Changing a nanobody against an ABC-type transport auxiliary lipoprotein

The target was an ABC-type transport auxiliary lipoprotein component domain-containing protein from Pseudomonadota: MRLFPIAAALSLAACGTVQSTQYFVLPDSRYIRPATQGGETAVEVRLAEPLKRGGLVYQTDPYRLNTAQNHVWADTLDDMLEAALSNAFNRLDSTRIFVPASRSGSTEKWTVYIDAFQGSYTGKTLISGYAVLPDGTNRPFHIETEQQGDGYAAMTAALEQGLKQAAQQMVE

The starting binder was a nanobody, numbered sequentially along its chain: QLQLVESGGGLVQAGGSLRLSCTASGSNYPMGWFRQGPGKEREFVAYISVDGGSTYYADSVKGRFTISRDNAKNTLYLQMNSLKSEDTAVYYCAAYDPEGFPPDVWGKGTRVTVSS

Computed backbone of the complex, before any changes:
Amino acid sequence: MRLFPIAAALSLAACGTVQSTQYFVLPDSRYIRPATQGGETAVEVRLAEPLKRGGLVYQTDPYRLNTAQNHVWADTLDDMLEAALSNAFNRLDSTRIFVPASRSGSTEKWTVYIDAFQGSYTGKTLISGYAVLPDGTNRPFHIETEQQGDGYAAMTAALEQGLKQAAQQMVE
Amino acid sequence: QLQLVESGGGLVQAGGSLRLSCTASGSNYPMGWFRQGPGKEREFVAYISVDGGSTYYADSVKGRFTISRDNAKNTLYLQMNSLKSEDTAVYYCAAYDPEGFPPDVWGKGTRVTVSS
């Protein structure tokens, strides 16, 4: 009487395909301190909740936002925006030195509230919010920029162009 | 790879109608129509969800244009009624990423000319 062990069949159930994560940057998010003389003004960015989750945000229809699971910012968005806006403000206003809040001990501070930083099913990007200056002045911005190419890279390029326009509106 | 081919463009008098078609090599995508008028940036016209249950229109075409799809034929339609001279453009079919955004694949376009 021979007992043959049943050879365990290799049942490799194919799990679903794992999508690789793509990391996005804003090119102007490396802070460069200007050589000019002047008092420091700290730039602090505060994000609406959907923007804190790391994924690129987009509007899928009039009522819905989605946060991309596999297309994410390479750093925290608020840190990138603090650097990018400080760089932009320094190009627009030579009377002071704008510095990301994480690098400044200054009590003079611009707080920039970002309510939208997103693409849309319409092929446009939206950047909206307002800056609060030390004297309590509010400087709103609402910038729509047409996406010129395909996919998330073109969305990011449109967001970068919109950010430059938002910076101009805030310093006017 | 998803491929999109538009057809149905042509010359039409103002007040007339035209139906555009877009044949896709698959049907698991939200779809849209965009247009580019002479010297203008490409602009949104209409959107339809994967199952056809949700549609959205640019304000300039609401009430005149109807987007629809036939998923058994992998075909997207744009019925354009009450055409105006400002509707003159190259019309592009687009497919969105299956997760909803951004427009990822574009057709080569079909020209619509509305004469006054």

Nobody measured binding here; all structures and outcomes were computed predictions.

The site combined strands, loops and a little helix. The target's Tyr121 lay against the binder's Phe44, Tyr47, Tyr56, Tyr96 and Phe101, while the binder's CDR3 loop also reached target Tyr58, Gly151 and Tyr152. Each mutant was made from, and compared with, the baseline, the best binder so far.

The first mutant combined Y56N and D97Y, and underperformed in silico. Binder Tyr56 had rested against target Asp61, Pro62 and Tyr121, while binder Asp97 had grazed target Tyr152. The mutant could not be placed reliably, and neither change could be singled out.

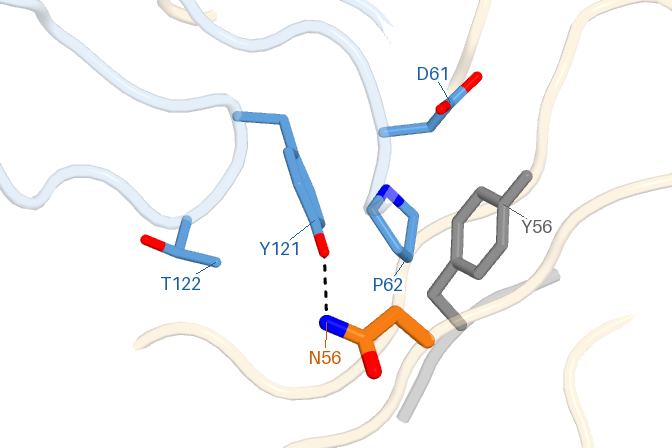
Y56N beside target Asp61, Pro62 and Tyr121, with the old side chain gray, the new one orange and target residues blue. In every panel, a dashed line is a polar contact in that particular model; the description keeps to bonds found in a majority of the models.

F101W was disfavored by the calculation. The binder's phenylalanine had nestled among target Tyr58, Gly119, Ser120, Tyr121 and Met155. Tryptophan may have been too large there, though no dependable structure emerged to show it.

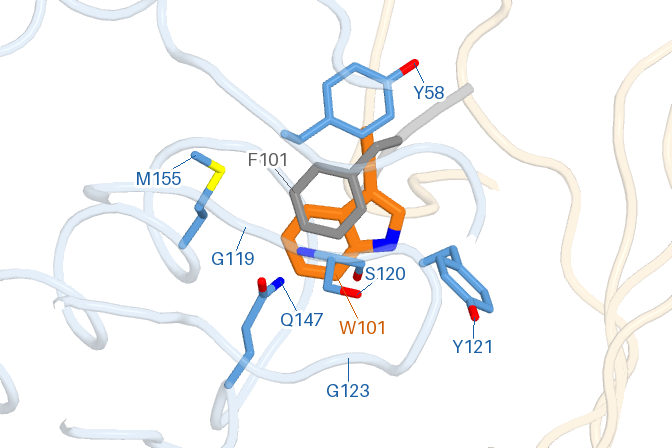
F101W among target Tyr58, Tyr121 and Met155.

With Y56K, computed binding went down. A flexible, charged chain replaced the ring lying against target Pro62 and Tyr121, and the binding geometry became uncertain. Those target rings probably suited a flat aromatic partner, which neither lysine nor asparagine offered.

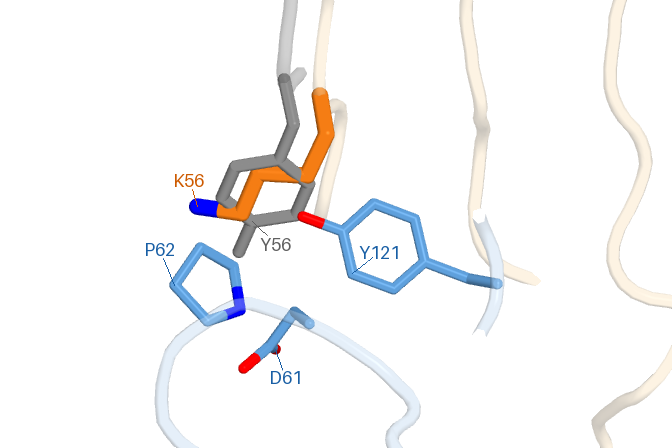
Y56K near target Asp61, Pro62 and Tyr121.

E99N was predicted to weaken binding. Binder Glu99 had hydrogen-bonded to target Tyr58 and Asn66 through its backbone, which asparagine shares, so these contacts did not explain why the mutant lacked a convincing placement.

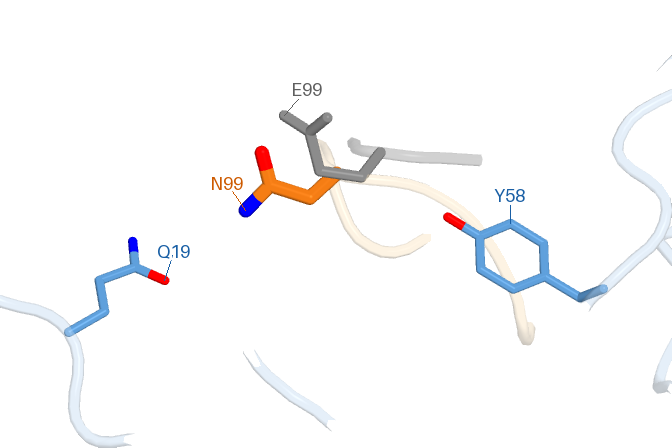
E99N with target Gln19 and Tyr58.

F101H with D104A outperformed the starting design in silico and became the baseline. Binder His101 leaned on target Thr60 in place of phenylalanine's broader contacts, and binder position 104 still only brushed target Asp150 and Gly151. Removing a negative charge near Asp150 may have helped, as may the smaller ring, but the effects were not separated.

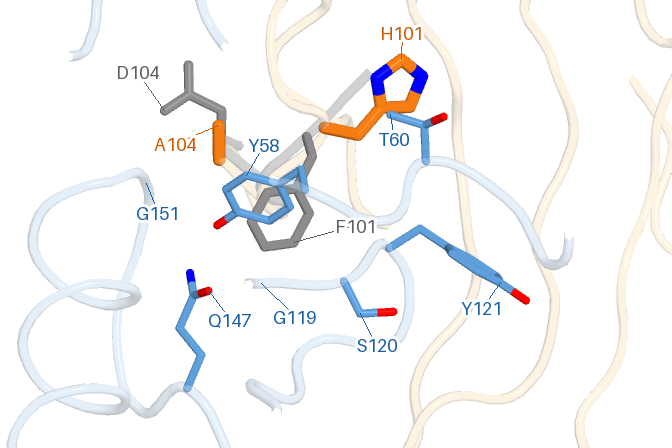
F101H and D104A with target Tyr58, Thr60, Tyr121 and Gly151.

G100Q underperformed that baseline in silico. The glycine's backbone had hydrogen-bonded to target Tyr152, whereas glutamine found no lasting partner. The backbone bond between binder Pro103 and target Gly151 also disappeared, suggesting that the loop's shape depended on glycine.

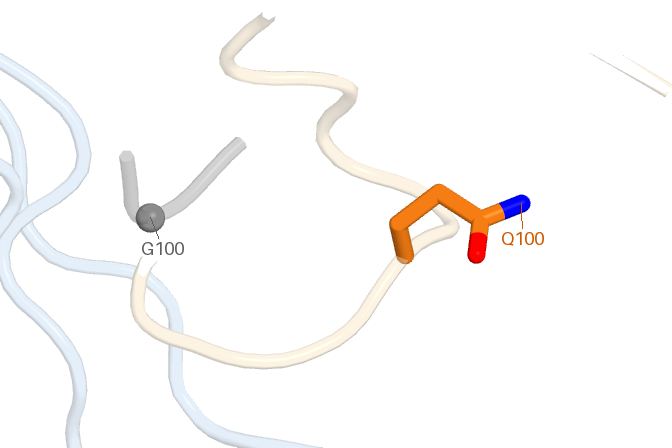
G100Q, with the old binder laid onto the new pose and no target residue close enough to draw.

Y47V together with P102L lowered computed binding. Binder Val47 still touched target Tyr121. Binder Leu102 kept proline's contacts with target Tyr58, Gly151 and Tyr152, adding Met155 and a backbone hydrogen bond to Tyr58. The contacts left this decline unexplained.

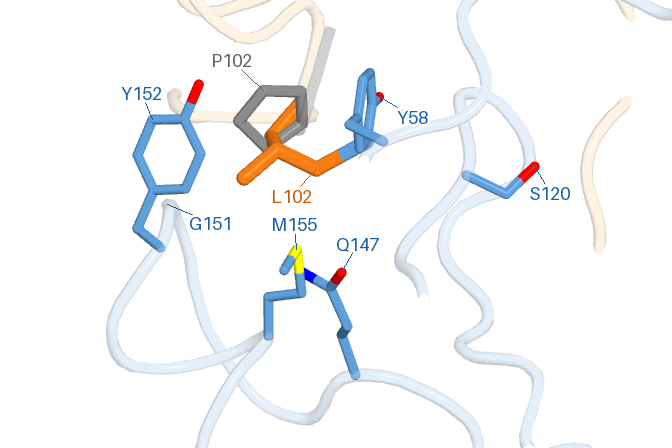
P102L beside target Tyr58, Gly151, Tyr152 and Met155.

D97Y paired with H101G was predicted to strengthen binding greatly, and both joined the baseline. Where aspartate had hardly reached the target, binder Tyr97 lay against target Gly151 and Tyr152 and hydrogen-bonded to the latter's backbone. Binder Gly101 gave up target Thr60, while the backbones of binder Arg42 and Pro103 gained bonds to target Glu146 and Gln147, respectively. Perhaps glycine let the loop settle while tyrosine supplied contact surface. Neither earned sole credit, and D97Y had also appeared in the disfavored first mutant.

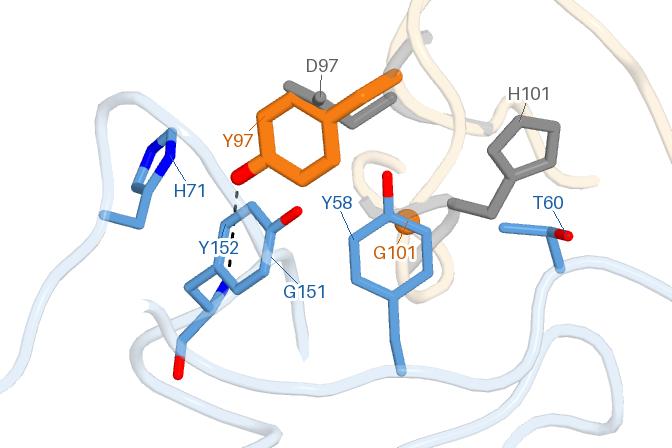
H101G and D97Y with target Tyr58, Thr60, Gly151 and Tyr152.

Y47W with G100E was heavily disfavored by the calculation. Binder Trp47 reached beyond target Tyr121 to Asp61 and Pro62, but binder Tyr56 lost target Asp61 and the nanobody shifted. Binder Glu100 lost the backbone bond that glycine had by then formed with target Tyr58. Crowding by tryptophan or a less flexible loop could have been responsible.

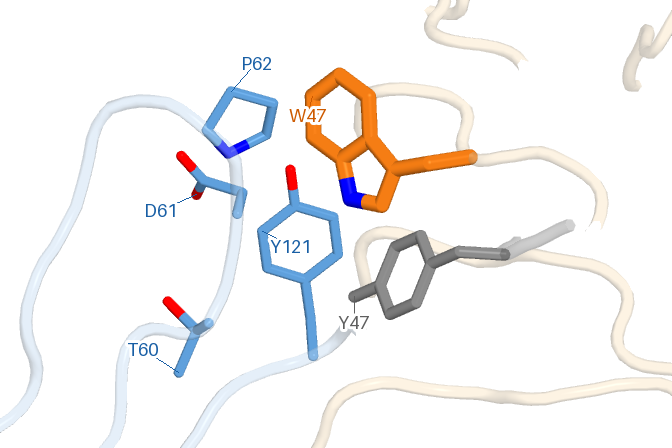
Y47W beside target Asp61, Pro62 and Tyr121.

For E99N plus P102Q, computed binding went down sharply. Binder Pro102 had sat against target Tyr58, Gly151, Tyr152 and Met155, a largely hydrophobic patch that probably suited polar glutamine poorly. No trustworthy complex emerged, however, and E99N had already been disfavored alone.

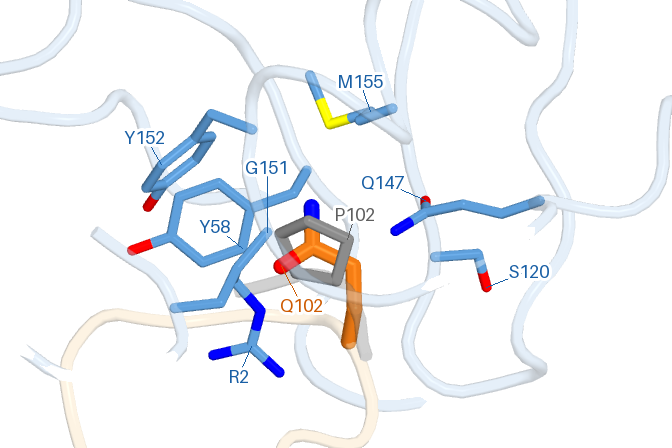
P102Q with target Tyr58, Gly151, Tyr152 and Met155.

P103I was favored by the calculation and carried forward. Isoleucine kept proline's backbone hydrogen bonds to target Gln147 and Gly151 but lost its contact with Gly123. The backbones of binder Gly100 and Trp106 gained bonds to target Asn66 and Asp150, respectively. The benefit therefore seemed to come from releasing proline's ring constraint and letting the neighbors adjust.

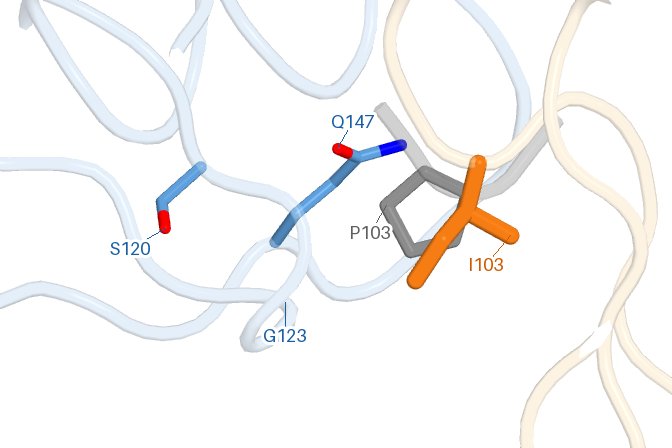
P103I near target Ser120, Gly123 and Gln147.

The mutant with Y47H and G101L underperformed in silico by a wide margin. Binder His47 settled against target Tyr121, and binder Leu101 traded glycine's backbone bond to target Tyr58 for contact with Tyr152. Salt bridges from binder Glu41 to target Lys124 and from binder Arg42 to target Glu146 broke, so local packing apparently came at a cost elsewhere.

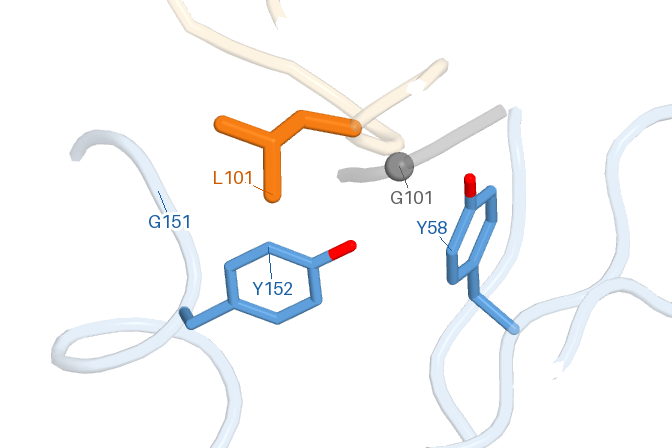
G101L with target Tyr58, Gly151 and Tyr152.

G101P with the reversion I103P was predicted to weaken binding severely. Binder Pro101 touched target Tyr58, Thr60 and Tyr121, but both changed positions lost their backbone hydrogen bonds. The nanobody moved and both salt bridges went. Proline at 103 had supported its bonds earlier, which suggested stiffening at 101, or the combination, as the cause.

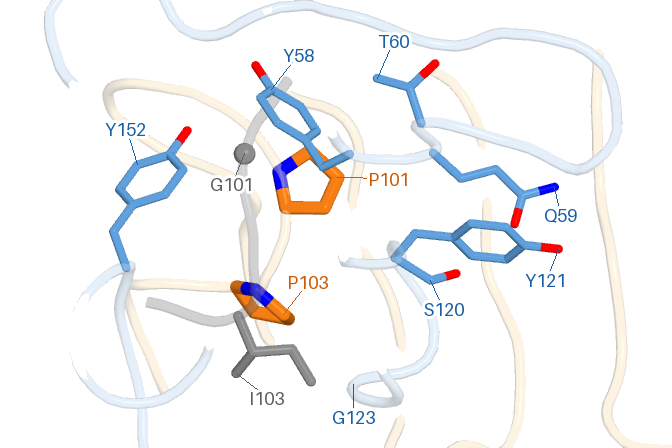
G101P and I103P with target Tyr58, Thr60, Tyr121 and Gly123.

V50S left computed binding essentially unchanged, and the baseline stayed. Neither side chain made lasting contact with the target, which probably explained the tolerance, although binder Glu41 lost its salt bridge to target Lys124.

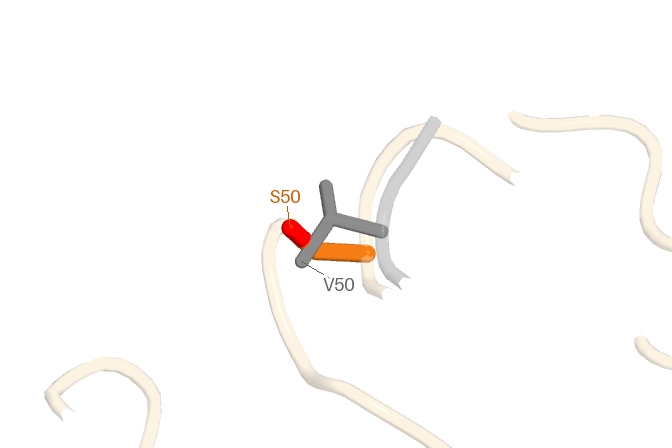
V50S, with no target residue close enough to draw.

G100V was strongly disfavored by the calculation. Valine exchanged glycine's backbone bond to target Asn66 for one to Tyr152. Binder Glu41 and Arg42 lost their salt bridges, and Arg42 also its bond to target Gln148. As with glutamine and glutamate here, a side chain probably restricted a turn that glycine made easily.

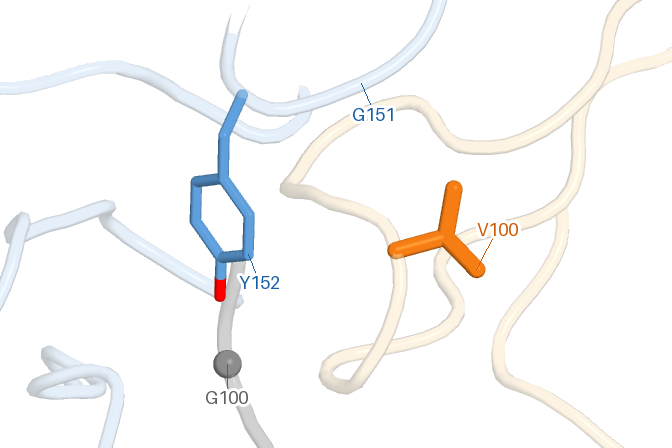
G100V near target Gly151 and Tyr152, with the old binder laid onto the new pose.

The best design overall carried D97Y, F101G, P103I and D104A, and far outperformed the start in silico: QLQLVESGGGLVQAGGSLRLSCTASGSNYPMGWFRQGPGKEREFVAYISVDGGSTYYADSVKGRFTISRDNAKNTLYLQMNSLKSEDTAVYYCAAYYPEGGPIAVWGKGTRVTVSS

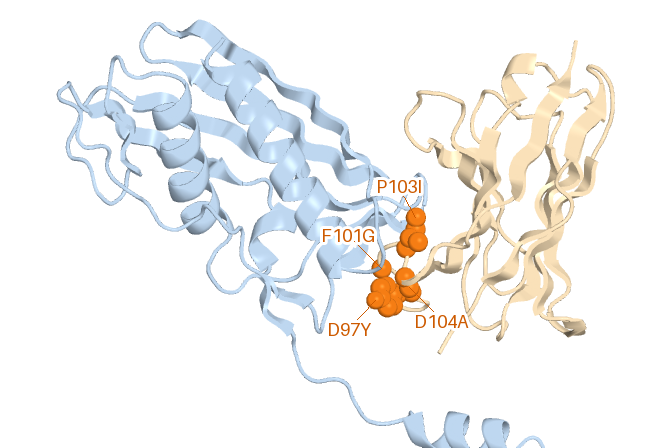
The whole final complex, target pale blue and binder pale orange, with side chains that differ from the start as orange spheres.

So what did this target want? The predictions favored a loop that bonded through its backbone: binder Glu99 and Gly100 to target Asn66, binder Gly101 to target Tyr58, and binder Ile103 to target Gln147 and Gly151. Beside these, the binder's aromatic Tyr97 and compact, nonpolar Pro102 covered the patch around target Tyr152.

The favored design also kept aromatic rings at binder positions 34, 44 and 96 along target Tyr121 to Gly123, binder Tyr56 against target Pro62, and binder Trp106 against target Gly149. Binder Arg42 and Glu41 met opposite charges, though the Glu41 bridge seemed dispensable. The predictions argued against replacing binder Tyr56, Glu99 or Gly100 and, mostly from paired changes, against bulk or rigidity at 101 and replacements at 47 or 102. Extra side-chain contact was not favored when backbone bonds and salt bridges were lost with it.